# Designing a minibinder against glutathione peroxidase

Target, glutathione peroxidase: MFPRFACAALAASAVLAAPTEGPDRAPDDPTQVLSFTVNRIDGTPQRLEDYRGKVVMIVNVASKCGYTPQYADLQAVYEKYKDRGFVVLGFPANNFRNQEPGSNYEIAEFCTKEYGVTFPMFEKISVMGEDQHPLYKKLTGAPEPIGGPVRWNFQKYLVDRTGRVVGMIPTQVKPTDEAVEARIESLLAADPG

Starting binder: MEKVIKKIKEKAKSPKATKGFLNFLEKIKDEELAEEILDDMLEEDKDSPIEYDEDGKAIVTFP

All structures and outcomes here are computed predictions, with no experiment behind them.

## The helices and the C-terminal tail

The starting binder is the first template, the design to beat. I28M, E36P and P63A replace its Ile28, which touches target Gly66, Glu36, whose backbone hydrogen-bonds to target Arg97, and Pro63, which meets target Pro145. Do they help or hurt predicted binding?

Result: They hurt. The binder can no longer be placed reliably, so contacts offer no explanation. Proline at 36 may disrupt helix 3, but no mutation is isolated.

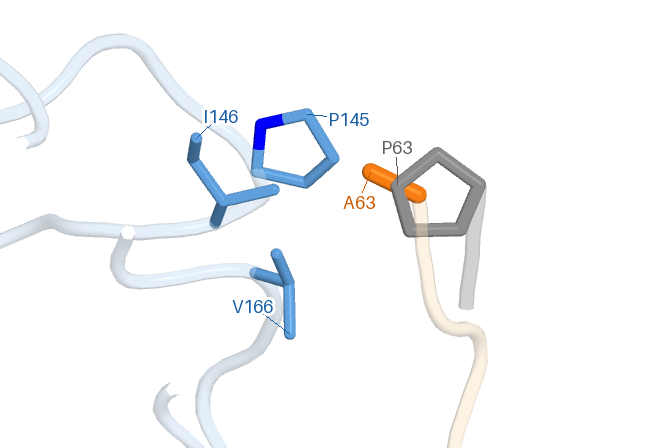
P63A near target Pro145, Ile146 and Val166, with the old side chain gray, the new one orange and target residues blue. Each close-up shows one of several predicted models, with close polar atoms joined by dashes; some don't hold up in repeat predictions, and the text doesn't count them.

E44Y, D47E and F62A alter binder Glu44, against target Trp152, Asp47, grazing target Arg151, and Phe62, nestled among target Leu158, Gly167, Ile169, Val180 and Arg183. Is predicted affinity enhanced over the template?

Result: No, diminished. Again no dependable placement emerges. Removing the ring from a largely hydrophobic patch could contribute, as could the bulkier residue at 44.

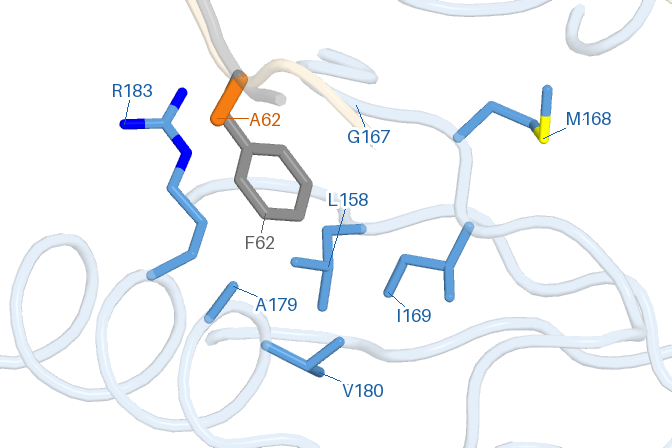
F62A laid onto the template's pose, near target Leu158, Ile169, Val180 and Arg183.

F24Y, L25I and I37V change binder Phe24, resting on target Gly66 and Tyr67, Leu25, without lasting contact, and Ile37, brushing target Gly66, Gln99 and Trp152. Is modelled binding enhanced?

Result: Yes, enhanced, and this design becomes the template. Tyr24 lies against target Tyr67 and Lys174, Val37 settles on Gly66, and Ile25 stays off the interface. The smaller valine may seat helix 3 better, though the mutations share the credit.

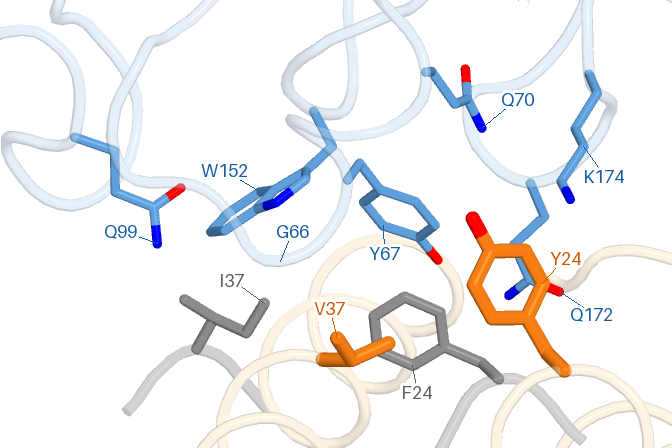
F24Y and I37V near target Gly66, Tyr67 and Lys174.

F62D puts a charge in place of the binder ring touching target Leu158, Ile169, Val180 and Arg183. Is this design predicted to be a weaker or stronger partner?

Result: Apparently neither, so the template keeps Phe62. Aspartate forms a salt bridge with target Arg183, which may offset the lost hydrophobic contact.

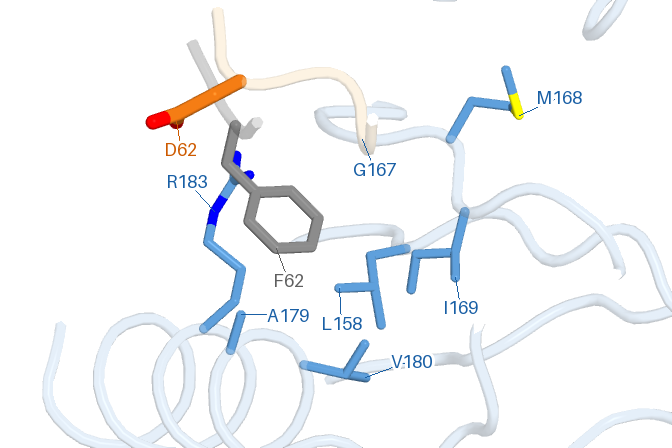
F62D near target Leu158, Ile169, Val180 and Arg183.

## Helix 3 and the loop beyond it

E43K reverses the charge of binder Glu43, which leans on target Trp152. Does computed binding get worse or better?

Result: Worse, most likely. Lys43 still touches Trp152, while binder Ser48 loses its hydrogen bond to target Arg151. A positive charge may be unwelcome so near target Arg97.

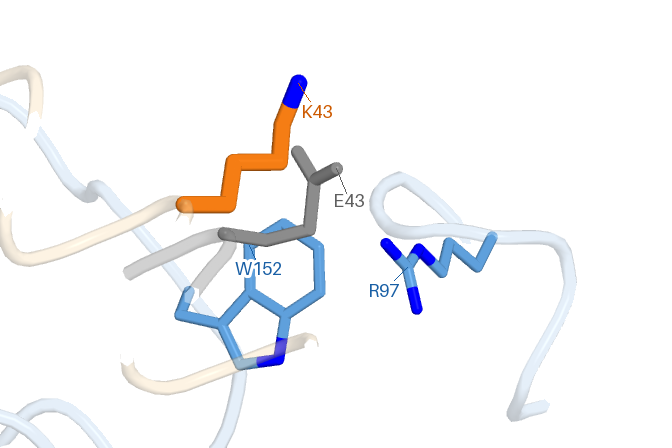
E43K beside target Arg97 and Trp152.

D47N and A58P replace binder Asp47, now without stable contact, and Ala58, which just reaches target Val173. Are they a gain or a loss for predicted binding?

Result: Seemingly a gain, and both are kept. Pro58 sits against Val173, and Asn47 skims target Trp152. Hydrogen bonds appear between binder Glu44 and target Gln172, and between the binder's Pro63 backbone and target Arg183. Proline may stiffen the loop usefully, although D47N could also contribute.

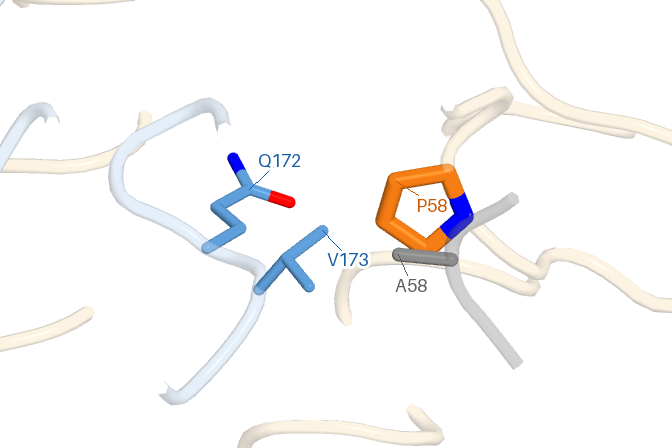
A58P beside target Gln172 and Val173.

## Along the target's strand

T61Y enlarges binder Thr61, which contacts target Pro145. Does it help or hurt predicted binding?

Result: It helps, and joins the template. Tyr61 touches both Pro145 and target Met168, and its backbone hydrogen-bonds to that of Met168. Anchoring the tail to this strand seems to outweigh the hydrogen bonds lost by binder Glu44 and Ser48.

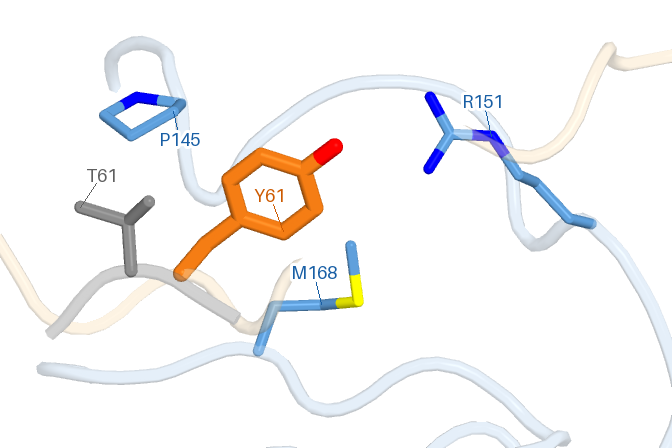
T61Y near target Pro145, Arg151 and Met168.

Y61W swaps that tyrosine, lying against target Pro145 and Met168, for a larger aromatic residue. Is computed affinity enhanced over the template?

Result: No, diminished. Trp61 retains the backbone bond and the Pro145 contact but loses its packing against Met168, suggesting that shape matters more than size.

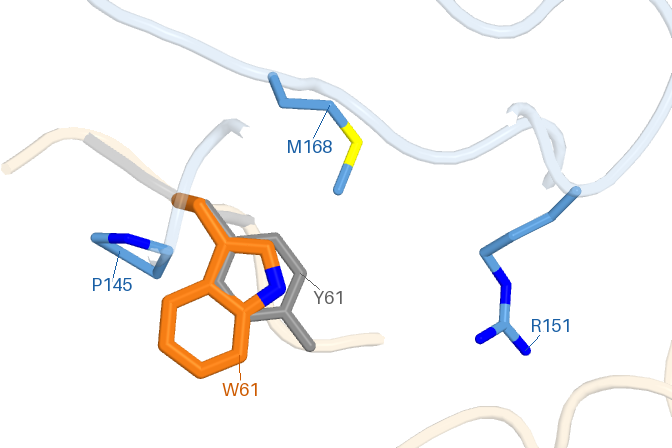
Y61W near target Pro145, Arg151 and Met168.

## The surface around target Tyr67 and Trp152, and the tail

Y24F, V60I and Y61I come together. Binder Tyr24 touches target Tyr67, Gln172 and Lys174 and hydrogen-bonds to Gln70. Binder Val60 meets target Val173, while Tyr61 holds target Pro145 and Met168. Is modelled binding enhanced?

Result: No, greatly diminished. Phe24 loses the Gln70 bond and the Lys174 contact, Ile60 still meets Val173, and Ile61 lets go of Met168, backbone bond included. The losses at 24 and 61 are plausible causes, but cannot be separated.

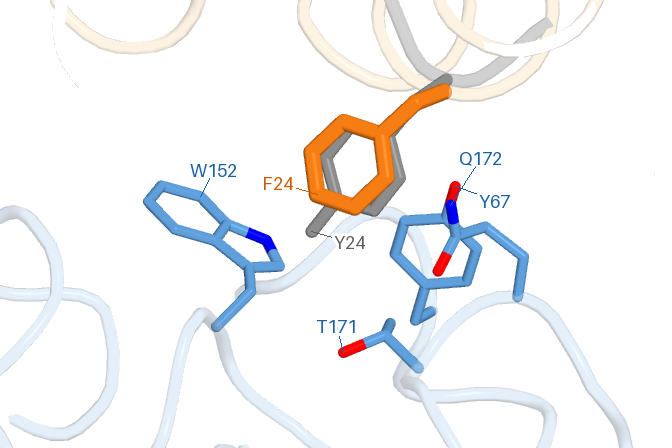
Y24F, with the template laid onto the new pose, near target Tyr67, Trp152 and Gln172.

D40V replaces binder Asp40, which contacts target Tyr67 and Trp152, forms a salt bridge with Arg97, and hydrogen-bonds to Gln99 and the Gly66 backbone. Is this design expected to be a weaker or stronger partner?

Result: Much weaker, it appears. Valine keeps the aromatic contacts but makes none of those polar links. This lone mutation points to the carboxylate as a central anchor.

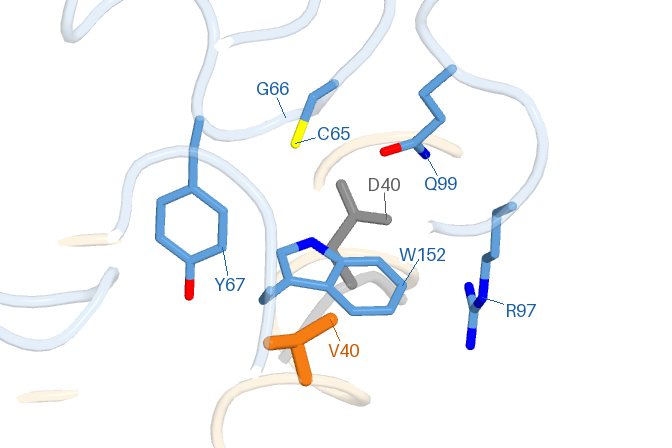
D40V among target Gly66, Tyr67, Arg97, Gln99 and Trp152.

E44Y, Y61I and F62W change binder Glu44, on target Trp152, Tyr61, on target Pro145 and Met168, and Phe62, in the patch around target Ile169 and Val180. Does predicted binding get worse or better?

Result: Far worse, most likely. Tyr44 spreads across target Arg151, Trp152, Thr171 and Gln172, but Ile61 loses Met168 and only grazes Pro145, while Trp62 loses Val180. Binder Asp40 and Tyr52 give up hydrogen bonds to target Gln99 and Gln172, respectively. Ile61 is again a suspect, though Tyr44 may also crowd its neighbours.

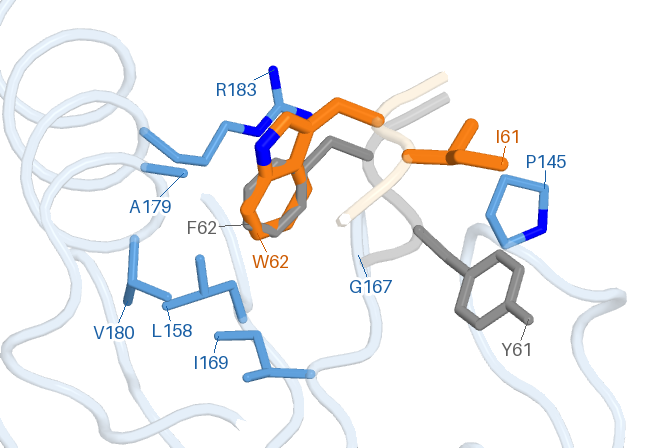
F62W and Y61I near target Pro145, Leu158, Ile169 and Arg183.

## The C-terminus and the loop leading to it

P63F replaces the binder's terminal proline, which rests on target Pro145 and Ile146. Is it a gain or a loss for computed binding?

Result: Seemingly a wash, and it is not kept. Phe63 retains both contacts, and its backbone hydrogen-bonds to target Arg183 and the Val166 backbone. Binder Phe62 meanwhile slips off target Leu158 and Gly167, perhaps cancelling the benefit.

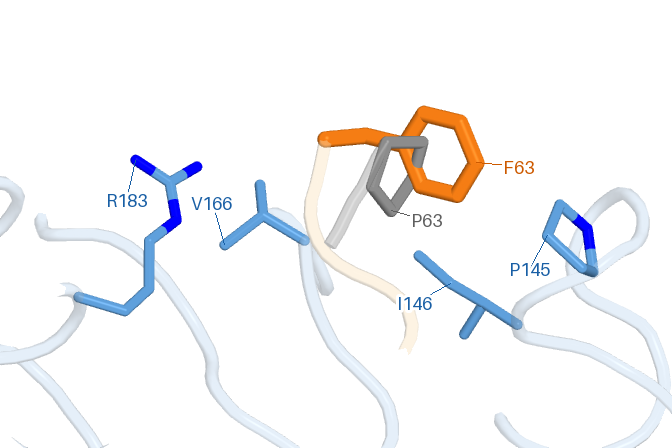
P63F near target Pro145, Ile146, Val166 and Arg183.

I50T, V60I and P63N alter binder Ile50, against target Gln172, Val60, against target Val173, and Pro63, against target Pro145 and Ile146. Do they help or hurt predicted binding?

Result: They help, giving a new template. Thr50 hydrogen-bonds to Gln172, and Ile60 reaches target Ile169 as well as Val173. Asn63 touches target Ile146 and Val166, with backbone bonds to Val166 and Arg183, while binder Phe62 loses much of its packing. Phe63 makes the same backbone bonds without a gain, so they probably do not explain this alone.

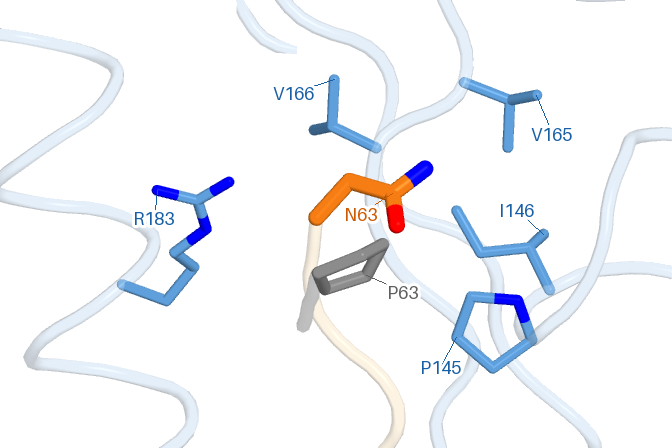
P63N near target Ile146, Val166 and Arg183.

K7R and P49G change binder Lys7, off the interface in helix 1, and Pro49, in glancing contact with target Arg151. Is predicted affinity enhanced over the template?

Result: No, comparable, and neither is kept. Arg7 and Gly49 engage the target as little as their predecessors, which likely explains the tie, although binder Ser48 loses its contact with Arg151.

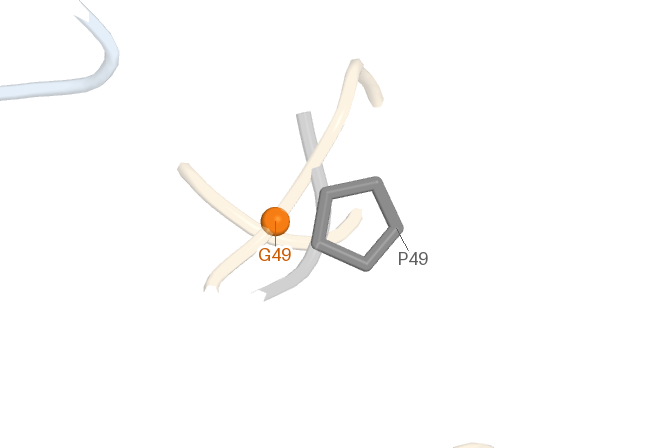
P49G, with no target residue close enough to draw.

E43Q, F62H and N63H replace binder Glu43, on target Arg97 and Trp152, Phe62, on target Arg183, and Asn63, which engages target Ile146, Val166 and Arg183. Is modelled binding enhanced?

Result: No, sharply diminished. The new residues keep most contacts, but His63 lacks the backbone bond to Arg183, and binder Leu33, Tyr52 and Ile60 lose some packing. Removing a negative charge beside Arg97 may matter too; the contacts only partly explain so large a drop.

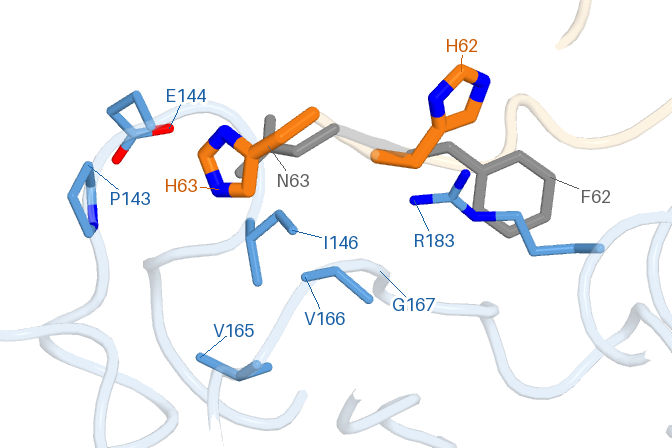
N63H and F62H near target Ile146, Val166 and Arg183.

## The whole interface

The best design carries F24Y, L25I, I37V, D47N, I50T, A58P, V60I, T61Y and P63N, and is predicted to bind far better than the start, with a confidently modelled interface.

Its sequence: MEKVIKKIKEKAKSPKATKGFLNYIEKIKDEELAEEVLDDMLEEDKNSPTEYDEDGKPIIYFN

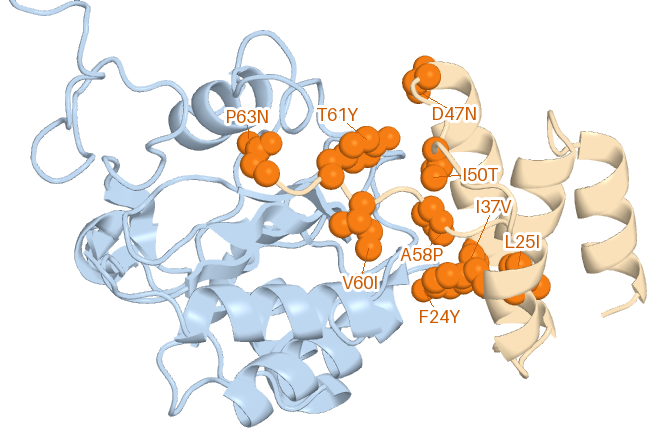
The final complex, with the target pale blue, the binder pale orange and side chains that differ from the start as orange spheres.

The predictions most clearly favor aspartate at binder position 40, facing target Gly66, Arg97 and Gln99, tyrosine at 61, against target Pro145 and Met168, and glutamate over lysine at 43.

Combined mutations also support tyrosine at 24 for target Gln70, valine at 37 by target Gly66, threonine at 50 for target Gln172, and nonpolar Pro58 and Ile60 over target Val173. They favor a tail whose backbone pairs with target Val166, as that of Asn63 does. Position 62 accepts phenylalanine or, in an earlier template, aspartate beside target Arg183.

The predictions disfavor valine at 40 and tryptophan at 61. Less certainly, since these never occur alone, they argue against isoleucine at 61, tyrosine at 44, proline at 36 and histidines at the tail's end.